The target is the Knr4/Smi1-like domain-containing protein from Deinococcus ruber.

Target sequence: MALGSPLLGLEVYNMTILDSLHHKMKILPVDTYDPSATMQPPAKPEQIEKPLEHFPNVPRDYLELIRLHNGMTFMYNIPGSILFIMRILSVEDAIDMMLDWHPYLIENMPNTFFFGQDGDEVYLYGTNNGKYGVYRVGIADGEWDGAEYIGKSLASILVEGEGWASY

Starting binder, the first baseline: MNLSEEEREEIRRIGKIDATKYIRAYVIPMSRRAFRQGDLELLEKVRRKALKFIAKNNLDPGLYEKFLKEAEAS

Computed backbone of the complex, before any changes:
């Protein structure tokens, strides 16, 4: 729920997840390892509408993020340690992951949308034991038994710190 | 937000580790799939994509053979 005080009833209702990002969360280019990397441009309608028309359950907040930057990395770190990484994949890379690189993921875990990555683990929206939300699973295993619940949504994770902030 | 040079170097180091983990997680299961199916075209595709990824990310050029051997061992 987007909350504004009654005294601030003219608040802009178009605030993005990035406008309200948790103060400890950093935004980085999708490829943080390339010294020439810069933030990706917004995904254009033609990069979204036709390529994703065969994915009926594309998460709304994933779409909101790629419309700002078509791929970006979220990171929380302290000196000497990186404690949380979620690389939001571009539309093209998410499709390639699900249909070309790792087609067994959606075969084993139907009714899901894989949108992110951290090394050999991937992030997805799906329902496990009746609980819809964001999960993380090892790419090589790709089964619900190995999936970890992270939080109820990208907004809850990125804005409210679910799954990675010290509560 | 500005990252220190030390933080940038740590991210680069972790990035190579993560890329290595990723390509391992591609080569092993997809090579095993190719072996089980007798699918030489898939095996060659896995090899080409893995070698390209390894080169693009400046990873150890011996990684494909290492992971292929791991796929064969089980």
């Amino acid at each position: 729920m987007a909350l504004g005080s009654p005294l601030l009833g003219l608040e802009v209702y178009n605030m993005t997840i990035l406008d309200s990002l948790h103060h400890k969360m950093k935004i980085l280019p999708v490829d943080t390892y390339d010294p020439s990397a810069t933030m990706q441009p917004p995904a254009k309608p033609e990069q979204i509408e036709k390529p994703l028309e065969h994915f009926p359950n594309v998460p709304r907040d994933y779409l909101e993020l790629i419309r700002l930057h078509n791929g970006m990395t979220f990171m929380y770190n302290i000196p000497g340690s990186i404690l949380f990484i979620m690389r939001i994949l571009s539309v093209e890379d998410a499709i390639d992951m699900m249909l070309d690189w790792h087609p067994y993921l959606i075969e084993n875990m139907p009714n899901t949308f894989f949108f992110g990555q951290d090394g050999d683990e991937v992030y997805l929206y799906g329902t496990n034991n009746g609980k819809y939300g964001v999960y993380r699973v090892g790419i090589a295993d790709g089964e619900w038994d190995g999936a970890e619940y992270i939080g109820k949504s990208l907004a809850s994770i990125l804005v409210e710190g679910e799954g990675w902030a010290s509560y | 937000m500005n990252l220190s040079e030390e933080e940038r170097e740590e991210i680069r180091r972790i990035g190579k580790i993560d890329a290595t983990k990723y390509i391992r997680a591609y080569v092993i299961p997809m090579s095993r799939r190719a072996f089980r199916q007798g699918d030489l075209e898939l095996l060659e595709k896995v090899r080409r994509k893995a070698l390209k990824f390894i080169a693009k990310n400046n990873l150890d050029p011996g990684l494909y053979e290492k992971f292929l051997k791991e796929a064969e061992a089980s």

Every structure and every binding outcome described here is a computed prediction; none has been measured in the laboratory.

### Variant 1: p.Ile14Val/p.Asn57His

Two mutations are made together. Ile14, in the binder's first helix, packs against Ile82 of the target, while Asn57, in the second helix, has no lasting contact with it. The variant is superior to the baseline by the score, and both mutations are carried forward. Val14 still packs against target Ile82, and His57 now rests on target Tyr33. The aromatic ring of histidine may suit a tyrosine neighbour better than the small polar asparagine does, but the pair was scored together and the gain cannot be divided between them.

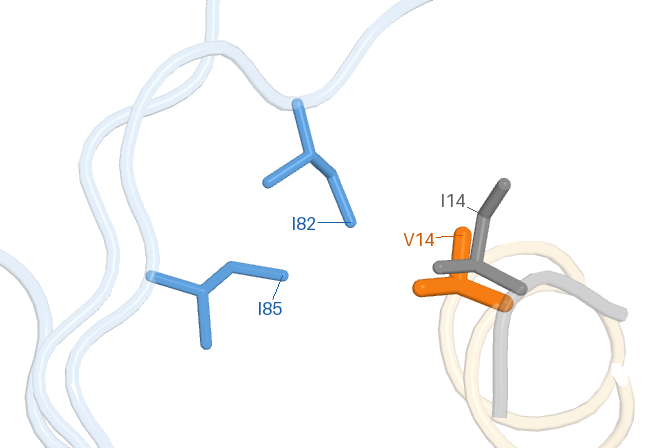
Close-up of p.Ile14Val near target residues Ile82 and Ile85, with the old side chain in gray, the new one in orange and the target's residues in blue. These views use one predicted model apiece and draw its polar contacts as dashes; a bond that most other predictions lack is treated as absent in the text.

### Variant 2: p.Val14Ile/p.Tyr26Met

The first mutation restores the original isoleucine at position 14, where Val14 packs against target Ile82. The second replaces Tyr26, a first-helix residue lying against Trp101 and His102 of the target. By the score, this variant is far inferior, and the baseline stays as it was. Ile14 keeps its contact with Ile82, whereas Met26 only grazes His102. Nearby, binder Tyr22 loses Trp101 and binder Met30 loses both Pro103 and Tyr104. A flexible methionine probably replaces the flat aromatic ring poorly here, although the two mutations are not separated.

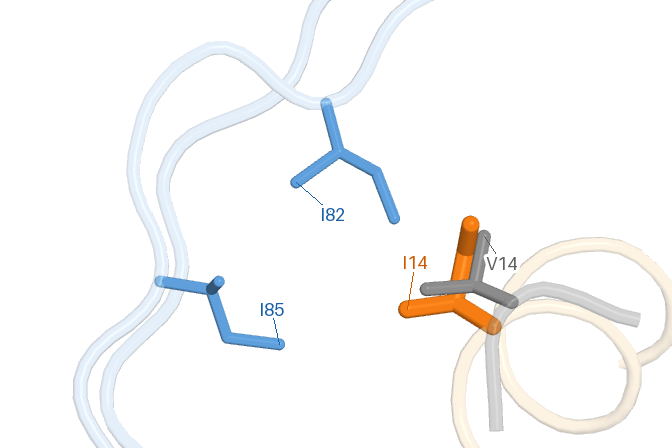
Close-up of p.Val14Ile beside target residues Ile82 and Ile85.

### Variant 3: p.Asp18Asn/p.Lys49Ile

Asp18, in the first helix, packs on target Tyr33 and Gly119 and sits close to the target's Asp118, a like charge. Lys49, in the second helix, forms a salt bridge with target Asp100 and lies along Trp101. With both replaced, the variant is far inferior by the score, so neither mutation is kept. Asn18 gains a hydrogen bond to Asp118 and still touches Gly119; Ile49 keeps Trp101 but has no charge to offer Asp100. The lost salt bridge is a plausible cause, though this pair alone cannot prove it.

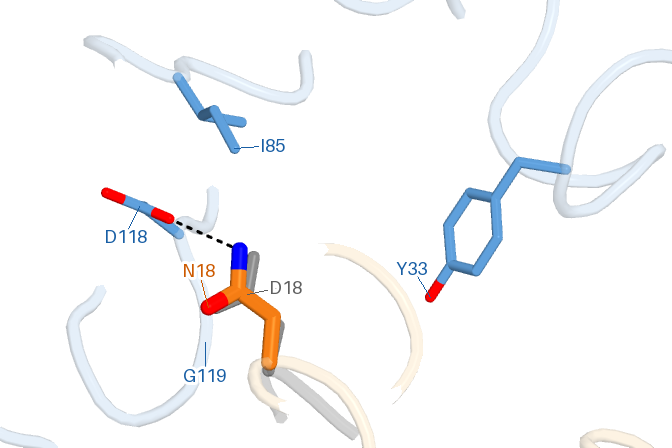
Close-up of p.Asp18Asn with target residues Tyr33, Ile85, Asp118 and Gly119.

### Variant 4: p.Lys49Phe

Here Lys49 changes alone. In the baseline it pairs with the target's Asp100 and packs against Trp101. The phenylalanine variant is far inferior by the score, and lysine remains in the baseline. Phe49 still packs against Trp101, so what disappears is the salt bridge. The likely reading is that hydrophobic contact with the tryptophan does not make up for leaving the acidic Asp100 without its positive partner.

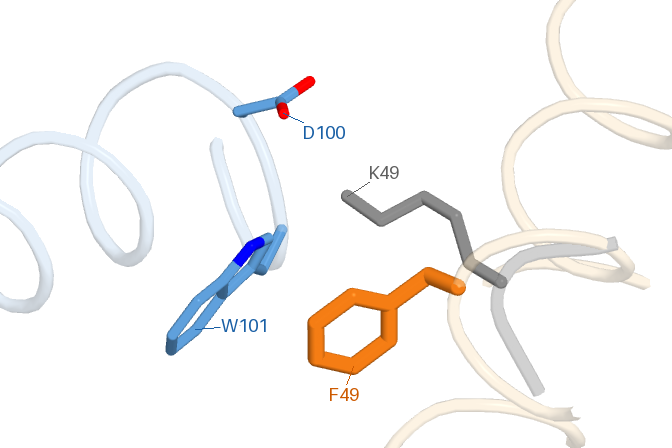
Close-up of p.Lys49Phe at target residues Asp100 and Trp101.

### Variant 5: p.Phe53Ala

Phe53 sits one turn further along the second helix and packs against target Trp101. Cut back to alanine, it leaves a variant that is far inferior by the score, and the baseline does not change. Ala53 hardly reaches the tryptophan. Elsewhere, binder Tyr22 loses its hydrogen bond to target His102 and binder Arg33 its salt bridge with target Glu107, while His57 gains a hydrogen bond to target Tyr33. The small methyl group probably leaves too little hydrophobic bulk beside Trp101.

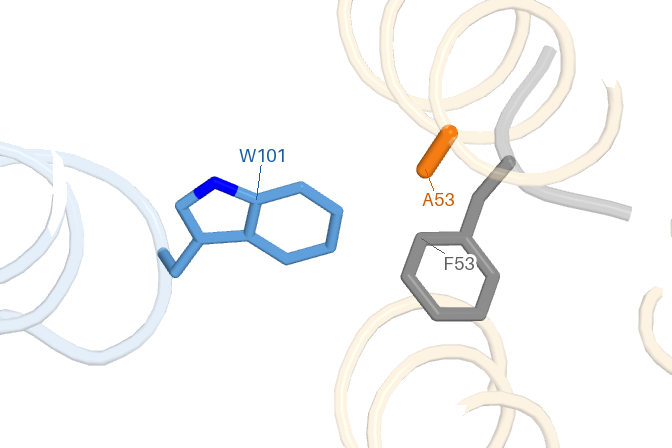
Close-up of p.Phe53Ala facing target residue Trp101.

### Variant 6: p.Pro29Leu

Pro29 lies in the first helix and packs against Tyr104 of the target. Its replacement by leucine gives a variant that is inferior by the score, and proline stays. Yet Leu29 holds Tyr104 and adds Ile139, and binder Met1 gains target Ile27; the one listed loss is the contact between binder Ala25 and target Asp120. These contacts do not explain the result.

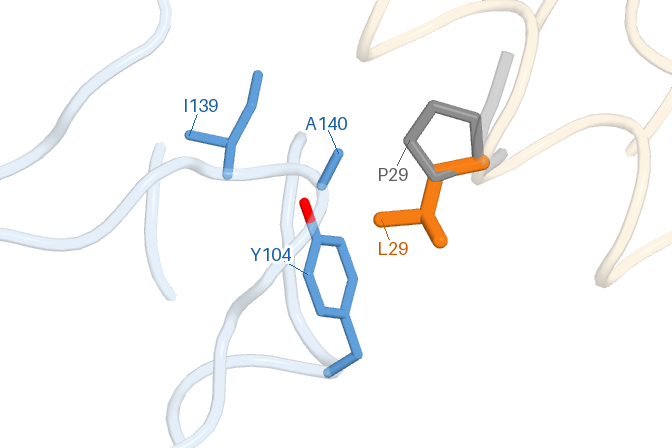
Close-up of p.Pro29Leu near target residues Tyr104, Ile139 and Ala140.

### Variant 7: p.Pro29Val

The same proline, still packed against target Tyr104, is now replaced by valine. This variant is superior by the score, and Val29 enters the baseline. It keeps Tyr104 and reaches Ala140, while binder Met1 picks up target Lys26 and Ile27. Ala25 loses Asp120, just as it does with leucine. Since both replacements remove the proline, its removal cannot be the whole explanation; the smaller size of valine may suit this site better than leucine.

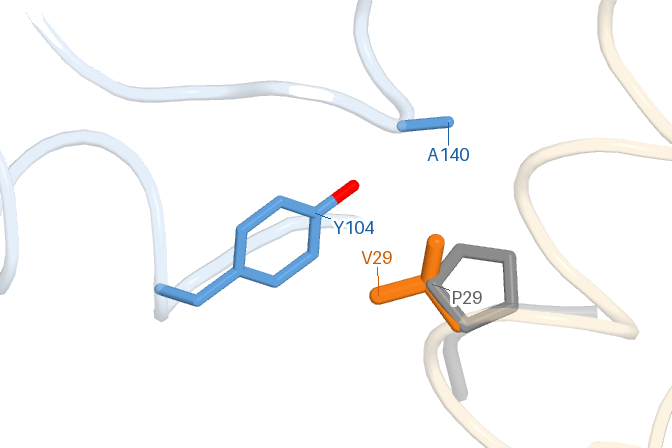
Close-up of p.Pro29Val with target residues Tyr104 and Ala140.

### Variant 8: p.Tyr26Leu

Tyr26 is tested by itself, starting from its packing against target Trp101 and His102. Far inferior by the score, the leucine variant is set aside and the tyrosine kept. The model gives no trustworthy placement for Leu26, so there are no new contacts to interpret. The outcome agrees with that of the methionine-containing pair: an aliphatic side chain probably cannot stand in for an aromatic one beside Trp101 and His102.

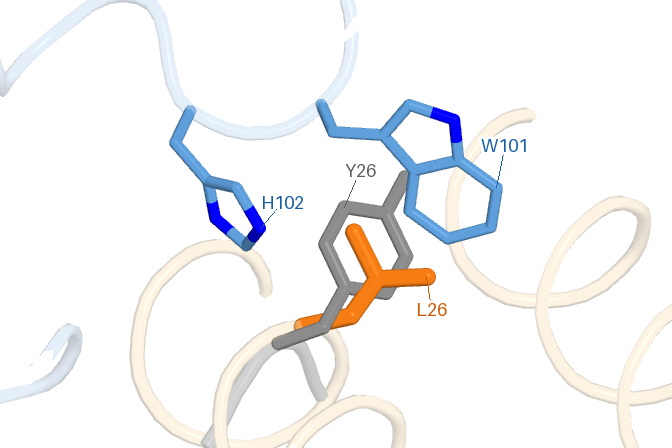
Close-up of p.Tyr26Leu, laid onto the earlier design's pose, with target residues Trp101 and His102.

### Variant 9: p.Ala25Phe/p.Arg33Ala

Both positions are in the first helix. Ala25 packs against the target's Ile139, and Arg33 makes a salt bridge with its Glu107. The double variant is far inferior by the score and leaves the baseline untouched. Neither new side chain is placed reliably. A bulky phenylalanine may not fit where alanine sits, and the loss of the arginine's charge may also hurt; the two effects cannot be told apart.

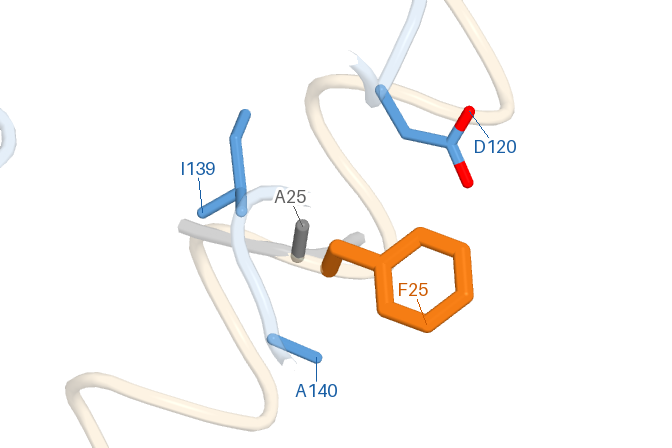
Close-up of p.Ala25Phe near target residues Asp120, Ile139 and Ala140.

### Variant 10: p.Met30Val

Met30, next to Val29 in the first helix, packs against Pro103 and Tyr104 of the target. Shortening it to valine makes the variant far inferior by the score, and methionine is retained. Val30 makes only slight contact with Trp101 and Tyr104 and no longer meets Pro103. Binder Met1 also loses target Lys26, and binder Ile11 loses Thr32. Valine is probably too short to cover the surface that methionine fills.

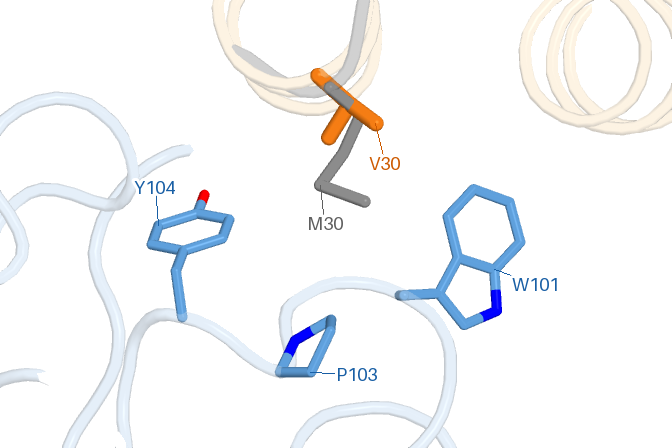
Close-up of p.Met30Val with target residues Trp101, Pro103 and Tyr104.

### Variant 11: p.Phe53Ile

Phe53, which packs against target Trp101, is replaced this time by isoleucine. The variant is on a par with the baseline by the score, and phenylalanine is kept. Ile53 still packs against Trp101; binder Tyr22 gains Gly119, and binder Met1 loses Ile27. Set beside the alanine result, this suggests that position 53 needs hydrophobic bulk more than an aromatic ring.

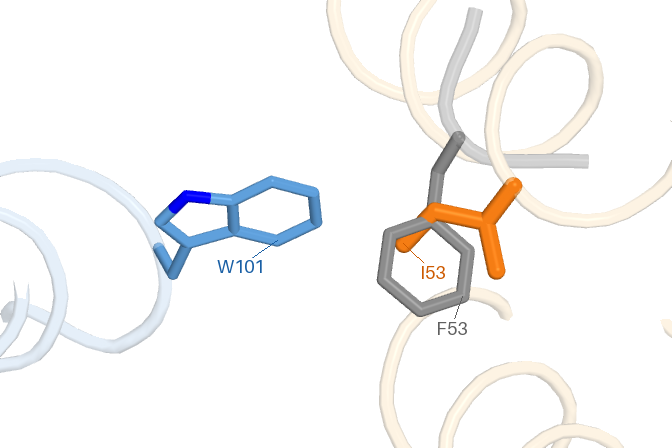
Close-up of p.Phe53Ile against target residue Trp101.

### Variant 12: p.Asp18Lys

Asp18 packs on the target's Gly119 with the like charge of Asp118 close by. The mutation to lysine reverses the binder's charge at this point. By the score the variant is superior, and Lys18 joins the baseline. It forms a salt bridge with Asp118, keeps Gly119 and adds packing on Ile85, while binder Tyr22 gains Gly119. Turning a likely repulsion into an attraction is the simplest explanation.

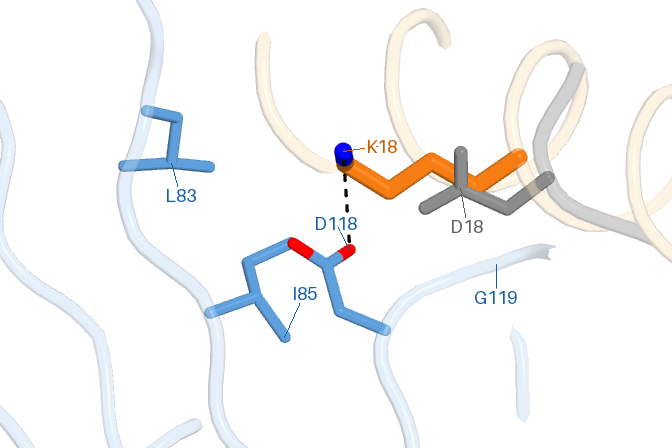
Close-up of p.Asp18Lys with target residues Leu83, Ile85, Asp118 and Gly119.

### Variant 13: p.Arg8Ala

Arg8, near the start of the first helix, makes a salt bridge with the target's Asp31. Without it, the variant is level with the baseline by the score, and arginine stays. Ala8 has only a faint contact with target Thr32. This salt bridge therefore seems to add little to the prediction, perhaps because charged groups at a surface are also well satisfied by water.

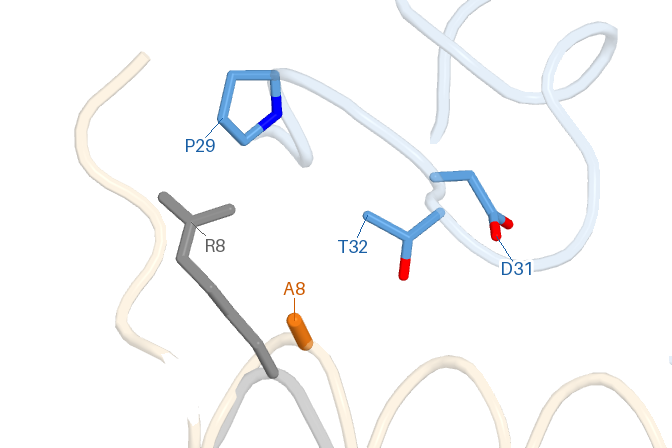
Close-up of p.Arg8Ala near target residues Pro29, Asp31 and Thr32.

### Variant 14: p.Leu3Glu/p.Lys49Leu

Leu3, in the loop before the first helix, packs on target Pro29. Lys49 again starts with its salt bridge to target Asp100 and its packing on Trp101. Together the mutations give a variant that is inferior by the score, and both are dropped. Glu3 has no lasting contact, and Leu49 retains Trp101 but not the salt bridge. Loss of the positive charge at 49 may again matter, though the change at Leu3 could contribute.

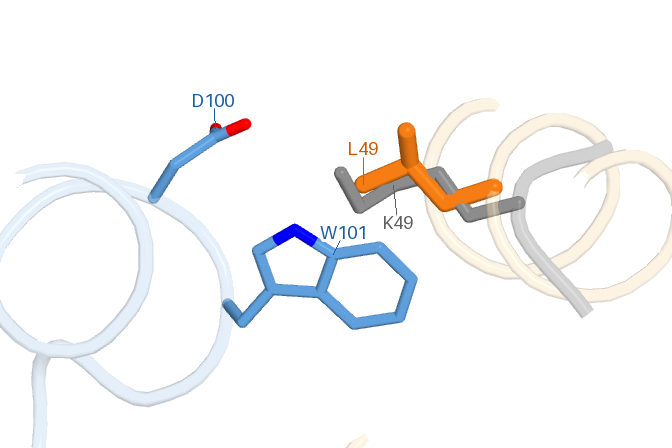
Close-up of p.Lys49Leu with target residues Asp100 and Trp101.

### Variant 15: p.Glu7Gln

Glu7, early in the first helix, forms a salt bridge with Lys26 of the target. Glutamine has a similar size but no charge. The variant matches the baseline by the score, and Glu7 is kept. Gln7 holds no steady contact with the target, so this salt bridge, like that of Arg8, appears to count for little in the prediction.

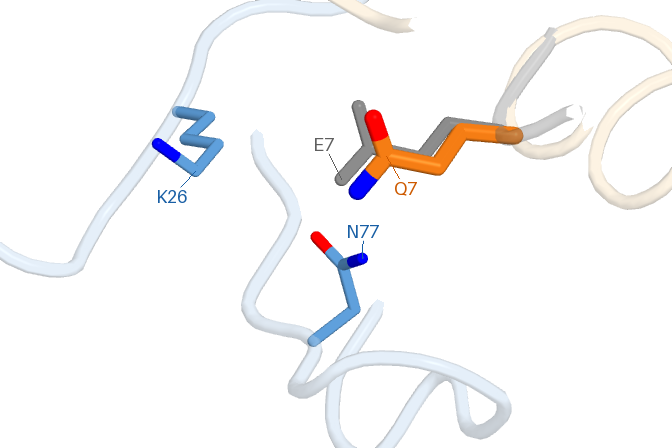
Close-up of p.Glu7Gln near target residues Lys26 and Asn77.

### Variant 16: p.Tyr26Phe/p.Phe53Tyr

This pair moves a hydroxyl group from one aromatic residue to another. Tyr26 packs against target Trp101 and His102; Phe53, in the current baseline, only brushes Trp101. The variant is equivalent to the baseline by the score, which stays unchanged. Phe26 keeps both of its contacts, and Tyr53 packs against Trp101. Keeping an aromatic ring at 26 probably matters more than its hydroxyl, although a small loss at one position could be hidden by a gain at the other.

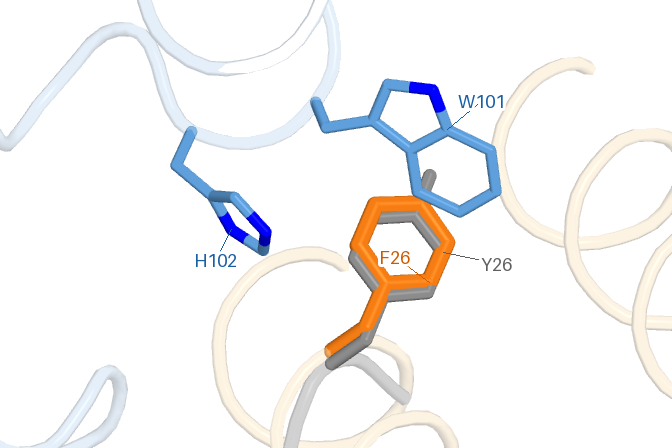
Close-up of p.Tyr26Phe with target residues Trp101 and His102.

### Variant 17: p.Lys21Arg/p.Ala25Gly

Lys21 packs on the target's Asp120, and Ala25 on its Ile139, both from the first helix. With the two mutations combined, the variant is neither superior nor inferior by the score, and the baseline stands. Arg21 still packs on Asp120, as expected when one positive side chain replaces another, while Gly25 makes only marginal contact with Ile139.

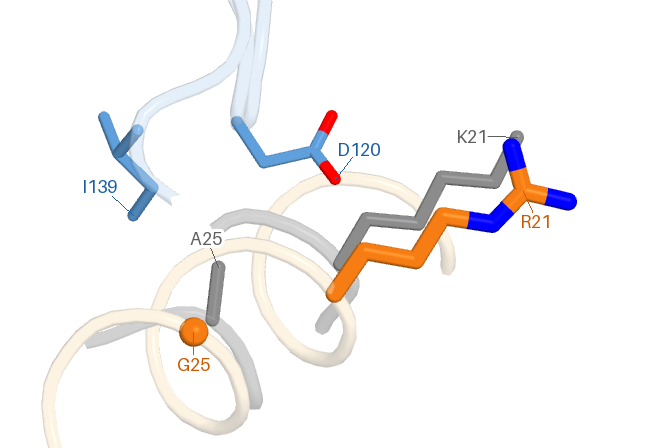
Close-up of p.Lys21Arg/p.Ala25Gly with target residues Asp120 and Ile139.

### The overall best design

The best design is the baseline reached with p.Asp18Lys. It carries p.Ile14Val, p.Asp18Lys, p.Pro29Val and p.Asn57His, and is far superior to the starting binder by the score.

Final binder: MNLSEEEREEIRRVGKIKATKYIRAYVIVMSRRAFRQGDLELLEKVRRKALKFIAKHNLDPGLYEKFLKEAEAS

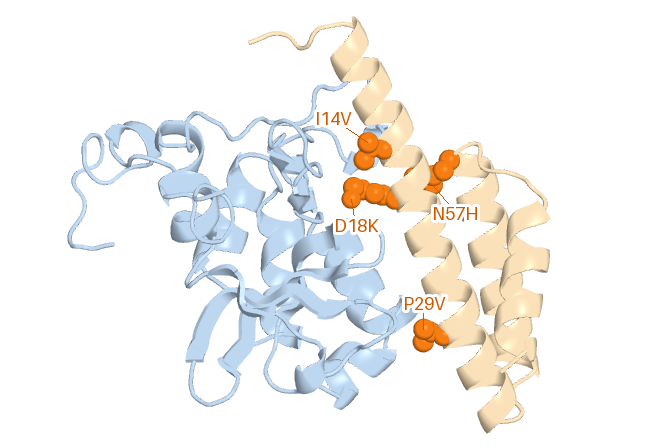
The whole final complex, with the target in pale blue, the binder in pale orange and the side chains that differ from the start as orange spheres.

### What this target wants from a binder

The predictions favor a binder whose first helix places an aromatic residue at 26 against target Trp101 and His102. Leucine fails there, and methionine fails as part of a pair, while phenylalanine appears tolerated. At 30, methionine is favored over the shorter valine for covering Pro103 and Tyr104. Position 53 wants hydrophobic bulk beside Trp101: isoleucine serves, alanine does not.

Charge matters most where the target is acidic. Lysine at 49 should be kept for Asp100, since phenylalanine alone is far inferior and isoleucine and leucine fare badly in pairs. Lysine is also favored at 18, facing Asp118, where an acidic residue should be avoided. Not every salt bridge carries such weight, as those of Arg8 and Glu7 can be lost at no predicted cost.

Valine is favored at 29 over proline and leucine. At 25 a small residue is the safer choice, though phenylalanine was tried only alongside the loss of Arg33. The benefit of Val14 and His57 is known only for the two together.